# Tuning a minibinder against a globin-sensor domain

The surface this binder covers is mostly helical, with aromatic and aliphatic side chains set among charged and polar ones. It belongs to a globin-sensor domain-containing protein from a Methylobacteriaceae bacterium, and our 87-residue minibinder meets it mainly through its second and third helices.

Target sequence: MTEIDEDLIEQDLARRLEQLIFDRLAQAYDQPAARRLARVGELVTLHGRMWQSLIRGDDVHGARLRQWLLQLVAQISVPVRIVWQADKTVLEELFAVVSERFRHSPQRLQAYCQSFERAARCLHDCESSPPPSSKRRPKPATPSLHANRLGSGGYAVQLLL

Starting binder: MSDEELREFERRLEEYGDRMTQEEALELLQILARVFERRAESLGEAIEVIRIYRATLQELQQRPPPEFAAILRRAYRALQEQERRRR

Predicted starting complex, target first:
């Protein structure tokens, strides 16, 4: 009824952004060099989850998923160019959606674009990084001094503000 | 065509002048950013377009309307310079 509020609207937006990410990644990997590989669906899923984690602000999980993504890419010999082009495409589509959705809300637009830039910068800066030397991560003593608990609902894009 | 969008940007920028509203400035910024985002050839270029967009958006929220045209011209020049360094 009249109880559709900012939380419900943002849940719907987050779901649409996540669907967009996976749809565009599926398209990016629908190429002869990748489409015929038995594990391409795995690749799309892993790549999509990486972007979800990064835009939700979970950089540790996002970085871990990126490592697994690159390992899978190497295992099945997907050209790295396709992976990089997919990242650019995802960023462009995320920007297009929020810029249209929030064209009259500049504070909201600023916050979403800051989150997308941070996520993309994380990927860009990590392109030349060596593989992580340590796989082990015992439970952290202080998981994060300013951990934003994902509240009920998981409004990661909004929470990244 | 992106060239036509940029000519429209330049024409409207001149037409609005010192009386440009925030809504009109945001609309022009949107045209500019979408053109250069589509023209970006790498993730790094796309990131820089968004960085310039965000900085400009912040200025448009903080500065008075008579400054909007100058702010948008600086954004346009910054985007052109970033594209020129692509090599």
């Amino acid at each position: 009824m009249t109880e559709i509020d900012e939380d419900l609207i943002e849940q719907d937006l987050a779901r649409r952004l996540e669907q967009l990410i996976f749809d565009r990644l599926a398209q990016a990997y629908d190429q002869p060099a990748a489409r015929r590989l038995a594990r391409v669906g795995e690749l799309v899923t892993l790549h999509g989850r990486m972007w979800q984690s990064l835009i939700r602000g979970d950089d540790v999980h996002g970085a871990r998923l990126r490592q697994w993504l690159l390992q899978l890419v190497a295992q099945i010999s997907v050209p790295v160019r396709i992976v990089w082009q997919a990242d650019k495409t995802v960023l462009e589509e995320l920007f297009a959606v929020v810029s249209e959705r929030f064209r009259h809300s500049p504070q909201r637009l600023q916050a979403y674009c800051q989150s997308f830039e941070r996520a993309a910068r994380c990927l860009h800066d990590c392109e030349s990084s060596p593989p992580p030397s340590s796989k082990r991560r015992p439970k952290p003593a202080t998981p994060s001094l300013h951990a934003n608990r994902l509240g009920s609902g998981g409004y990661a894009v909004q929470l990244l503000l | 065509m992106s060239d036509e969008e940029l000519r429209e940007f330049e024409r409207r920028l001149e037409e609005y002048g010192d009386r440009m509203t925030q809504e009109e400035a945001l609309e022009l910024l949107q045209i500019l950013a979408r053109v250069f985002e589509r023209r970006a050839e790498s993730l790094g270029e796309a990131i820089e377009v968004i960085r310039i967009y965000r900085a400009t958006l912040q200025e448009l929220q903080q500065r008075p309307p008579p400054e909007f045209a100058a702010i948008l011209r600086r954004a346009y020049r910054a985007l052109q310079e970033q594209e020129r360094r692509r090599r």

Every structure and binding effect described here is computed, not measured.

## Mutant 1: positions 46, 47 and 51

Changing the binder's Ala46 to Asp, Ile47 to Thr and Arg51 to Lys sharply decreases predicted affinity. In the starting design, Ile47 on helix 3 rests against target Ala120, Arg121 and His124. The mutant cannot be placed reliably, so added polarity on this face is only a possible cause.

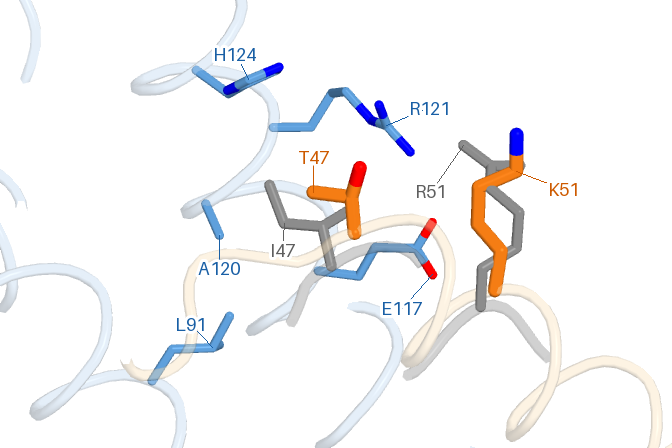
Ile47 to Thr and Arg51 to Lys overlaid on the earlier pose, with old side chains gray, new ones orange and target residues, including Glu117, Arg121 and His124, blue. Dashes in these pictures mark polar contacts in a single prediction; the text counts only contacts that most of the models share.

## Mutant 2: position 54

Arg54 to Met, on helix 3, is strongly disfavored by the calculation. Methionine still touches target Gln110, Cys113 and Gln114, but loses a backbone hydrogen bond with Gln110 and the salt bridge to Glu117. Packing alone seems insufficient here.

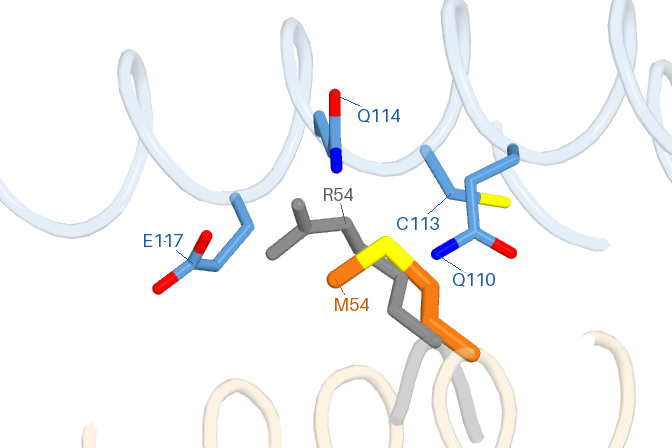
Arg54 to Met beside target Gln110, Cys113, Gln114 and Glu117.

## Mutant 3: position 37

Glu37 to Leu outperforms the starting design in silico. On helix 2, the glutamate sits against target Glu92, another acid. Leucine keeps that contact and reaches target Phe95, plausibly trading charge repulsion for hydrophobic packing. This becomes the best design so far.

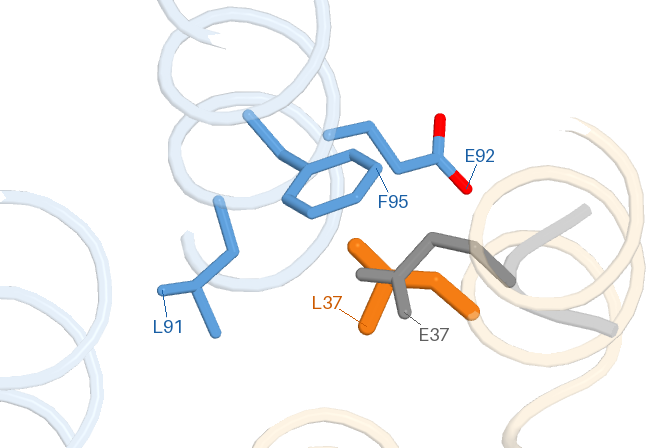
Glu37 to Leu near target Leu91, Glu92 and Phe95.

## Mutant 4: positions 43, 49 and 58

With Leu43 to Pro, Val49 to Ile and Gln58 to Arg, predicted affinity increases. Proline, often comfortable at the start of a helix, keeps leucine's contacts with target Trp84, Leu123 and His124 and adds Glu127. Binder Arg38 also gains a salt bridge and a backbone hydrogen bond with target Glu92.

Positions 49 and 58 hardly engage the target, but no mutation can be credited alone. All three carry forward with Leu37.

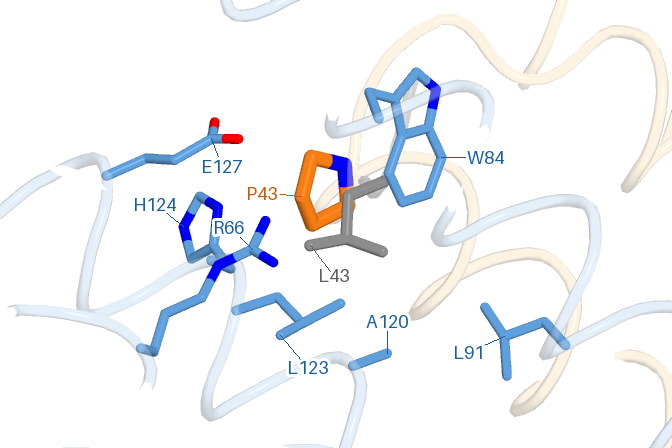
Leu43 to Pro among target Trp84, Leu123, His124 and Glu127.

## Mutant 5: position 37

Leu37 to Gln underperforms the best design so far in silico. Glutamine still meets target Phe95, but with a polar side chain. Since this neutral residue also trails leucine, hydrophobicity probably matters here beyond simply removing a negative charge.

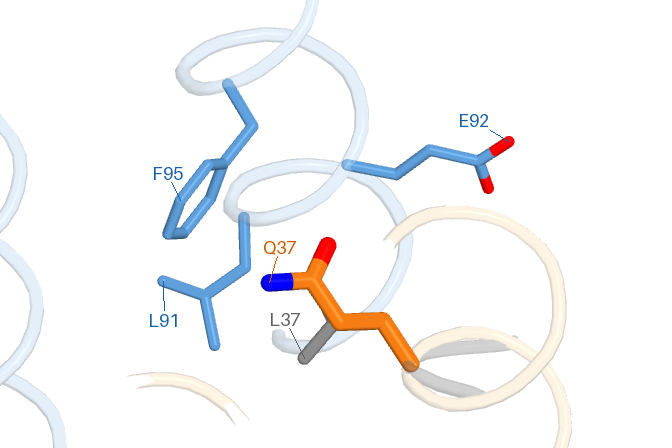
Leu37 to Gln beside target Leu91, Glu92 and Phe95.

## Mutant 6: position 54

Mutating Arg54 to Pro brings a large drop in predicted affinity. Proline touches target Leu109, Gln110 and Cys113, but gives up the hydrogen bonding to Gln110 and the salt bridge to Glu117. Unlike binder Pro43, it sits mid-helix, where it may also distort the backbone.

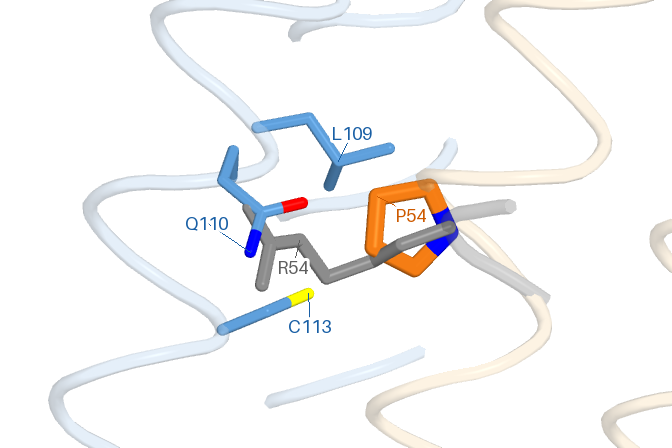
Arg54 to Pro near target Leu109, Gln110 and Cys113, with the old binder overlaid on the new pose.

## Mutant 7: position 57

Leu57 to Ser is disfavored by the calculation. Leucine extends from helix 3 to target Leu109 and Gln110, whereas serine only grazes Gln110. The small polar side chain likely leaves a hydrophobic spot uncovered.

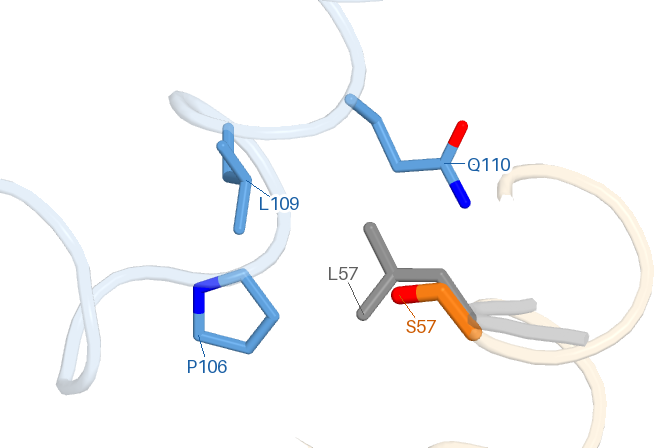
Leu57 to Ser opposite target Pro106, Leu109 and Gln110.

## Mutant 8: positions 41, 53 and 54

Combining Glu41 to Asp, Tyr53 to Trp and Arg54 to Lys decreases predicted affinity. Loop position 41 stays peripheral. Tryptophan keeps tyrosine's contact with target Phe95 but loses its hydrogen bond to Ser99. Lysine preserves the salt bridge to target Glu117, yet hydrogen-bonds to Gln114 instead of Gln110. Either change in hydrogen bonding could contribute.

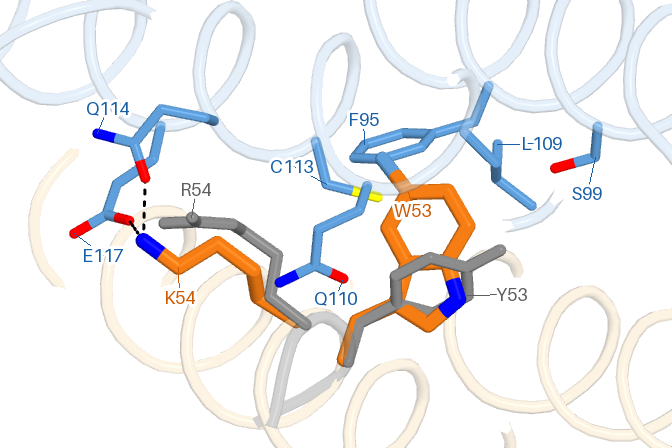
Arg54 to Lys and Tyr53 to Trp with target Phe95, Ser99, Gln110, Gln114 and Glu117.

## Mutant 9: positions 39, 42 and 54

Arg39 to Lys, Ser42 to Asp and Arg54 to Phe together underperform by a wide margin in silico. The first two positions have little target contact before or after. Phenylalanine lies against target Gln110 and Gln114 without arginine's polar bonds, making it the likeliest cause, though it is not tested alone.

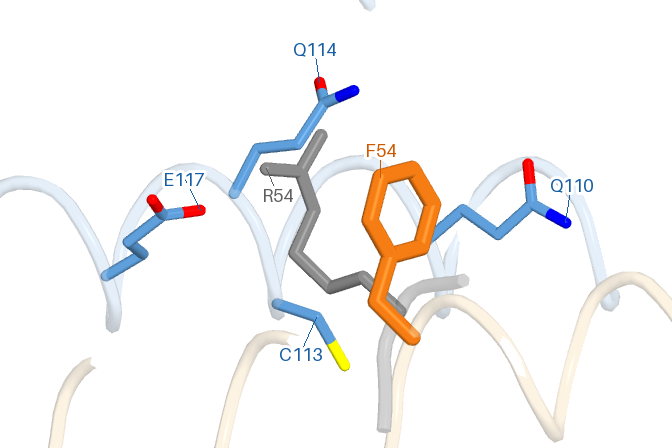
Arg54 to Phe beside target Gln110, Cys113, Gln114 and Glu117.

## Mutant 10: position 54

For Arg54 to Val, predicted affinity decreases. Valine contacts target Gln110, Cys113 and Gln114, but the hydrogen bonds and salt bridge disappear, again suggesting that they matter. The contacts do not explain why the penalty is milder than methionine's in the starting design.

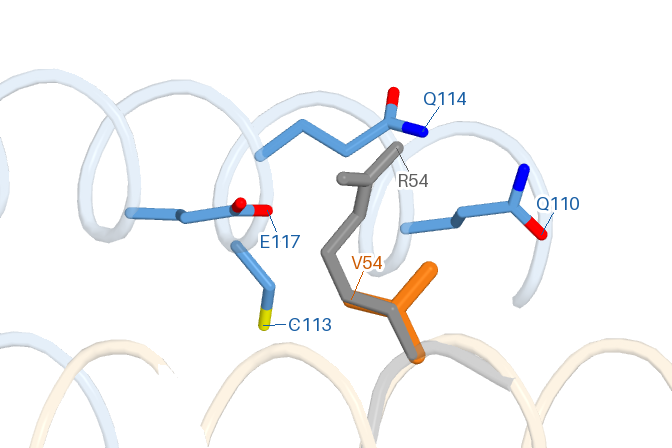
Arg54 to Val facing target Gln110, Cys113, Gln114 and Glu117.

## Mutant 11: position 47

Ile47 to Val leaves predicted affinity about the same. The shorter side chain holds on to target Ala120 and Arg121 while letting go of His124, so that contact appears dispensable. The best design so far keeps isoleucine.

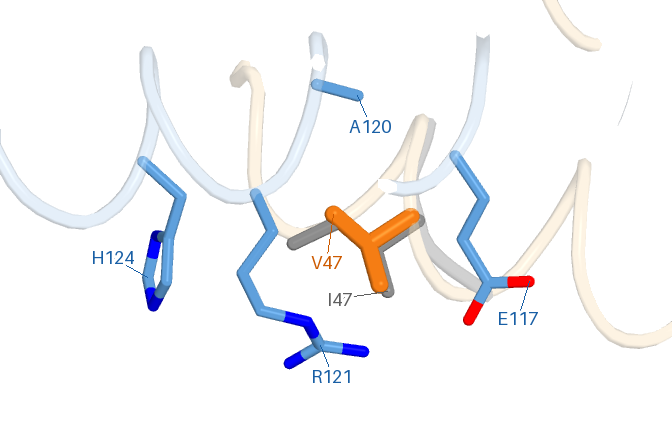
Ile47 to Val near target Ala120, Arg121 and His124.

## Mutant 12: position 61

Gln61 to Met is neither favored nor disfavored by the calculation. From far along helix 3, methionine retains the contact with target Pro106 and adds Gln107. Extra packing at this edge seems to offer little, and the mutation is not kept.

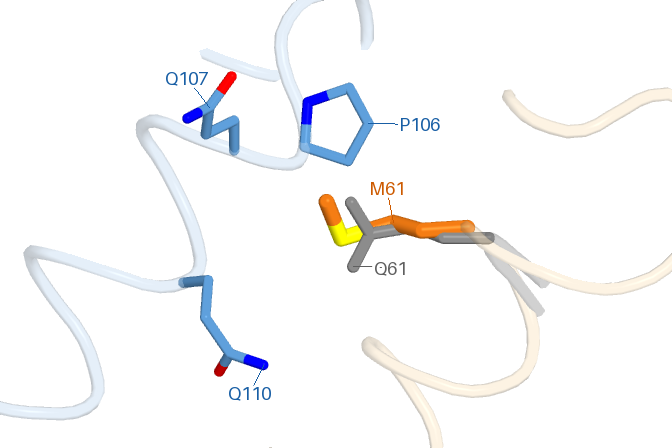
Gln61 to Met beside target Pro106, Gln107 and Gln110.

## Mutant 13: positions 23, 26 and 34

Glu23 to Asp, Leu26 to Ile and Arg34 to Met, all on helix 2, make no clear difference in silico. Position 23 swaps a salt bridge with target Arg103 for a hydrogen bond to His104, and position 26 shifts from target Arg103 and Leu109 to Pro106. Met34 settles against target Glu92 and Phe95, while binder Arg38 loses its bonds to Glu92. Gains and losses may cancel, and none of the mutations carries forward.

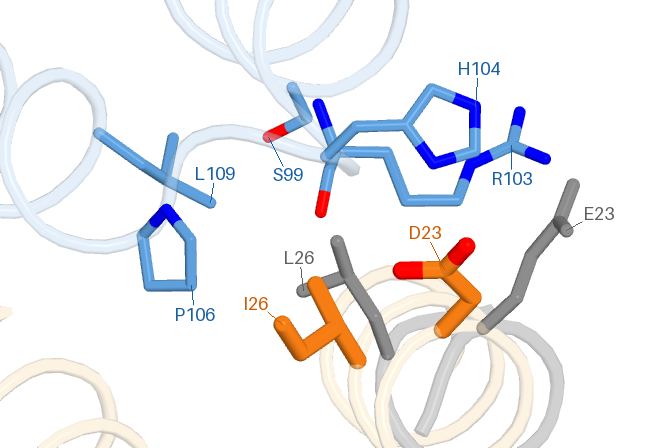
Leu26 to Ile and Glu23 to Asp near target Arg103, His104, Pro106 and Leu109.

## Mutant 14: position 30

With Gln30 to Phe, predicted affinity holds steady. Glutamine on helix 2 touches target Ser99, and the ring extends this to Phe95 and Ala96. Why the broader contact brings no benefit is unclear. Glutamine stays.

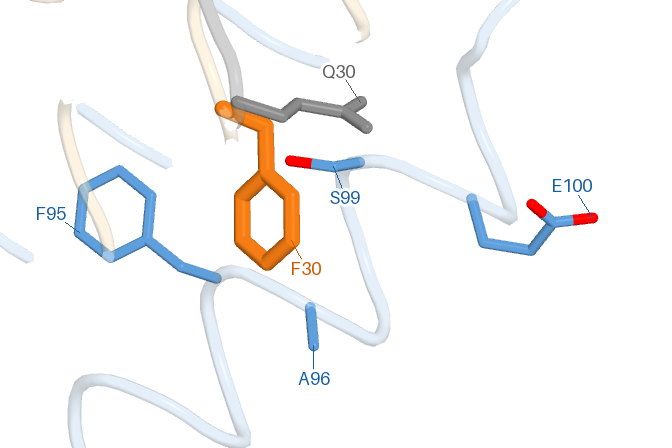
Gln30 to Phe opposite target Phe95, Ala96 and Ser99.

## Mutant 15: position 26

Leu26 to Asp roughly matches the best design so far in silico. Leucine leans on target Arg103 and Leu109, while aspartate merely brushes Arg103. A new salt bridge from binder Arg34 to target Glu92 may compensate, or this position may contribute little. Leucine is retained.

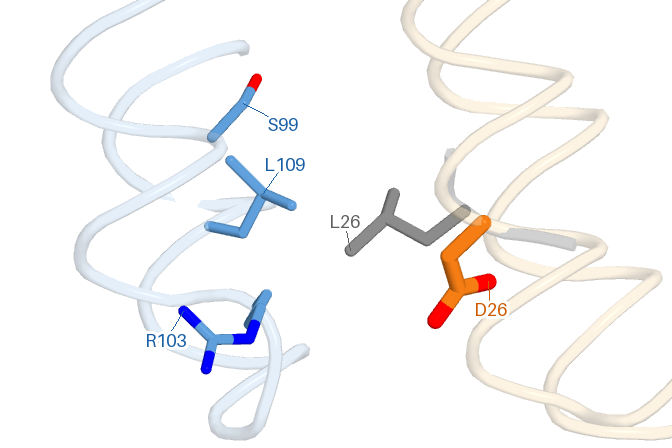
Leu26 to Asp near target Ser99, Arg103 and Leu109.

## Mutant 16: position 55

Ala55 to Glu has essentially no effect on predicted affinity. Neither side chain makes lasting contact with the target from this spot on helix 3, which probably explains the tolerance. The mutation is set aside.

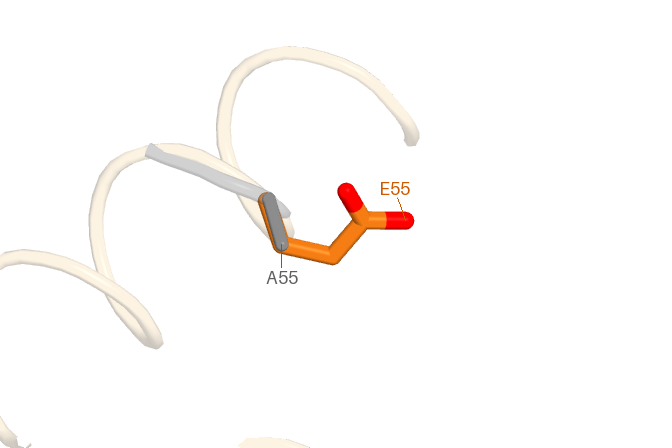
Ala55 to Glu, with no target residue close enough to draw.

## The final design

The best design overall is mutant 4, carrying Glu37 to Leu, Leu43 to Pro, Val49 to Ile and Gln58 to Arg. It far outperforms the starting design in silico, and its interface is modelled with confidence.

Final binder: MSDEELREFERRLEEYGDRMTQEEALELLQILARVFLRRAESPGEAIEIIRIYRATLRELQQRPPPEFAAILRRAYRALQEQERRRR

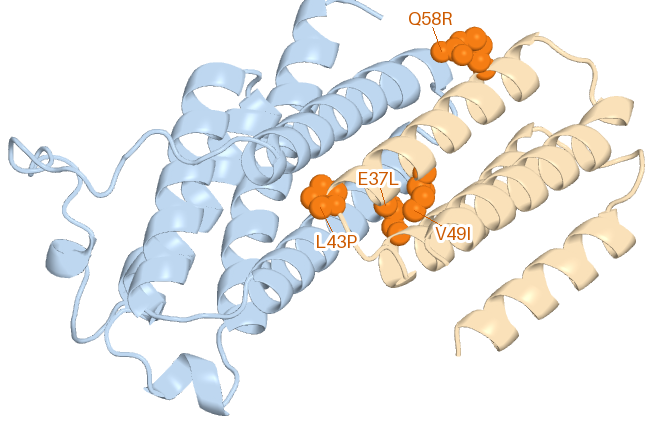
The final complex, with the target pale blue, the binder pale orange and side chains that differ from the start as orange spheres.

## What this target wants from a binder

The predictions most clearly favor arginine at binder position 54, where it hydrogen-bonds to target Gln110 and pairs with Glu117. They also favor hydrophobic leucine at position 37, against target Phe95, and at position 57, against target Leu109. Isoleucine and valine serve about equally at position 47. Binder Pro43 near target Trp84, and binder Tyr53 by target Phe95 and Ser99, belong to the preferred design, though the evidence for each comes from combined mutations.

The calculations argue against replacing the binder's Arg54, putting polar residues at 37 or 57, or making 46 and 47 polar together, although that last change is tested only alongside Lys51. Positions 26, 30, 55 and 61 tolerate the substitutions tried, but added contact at 30 or 61 brings no predicted gain.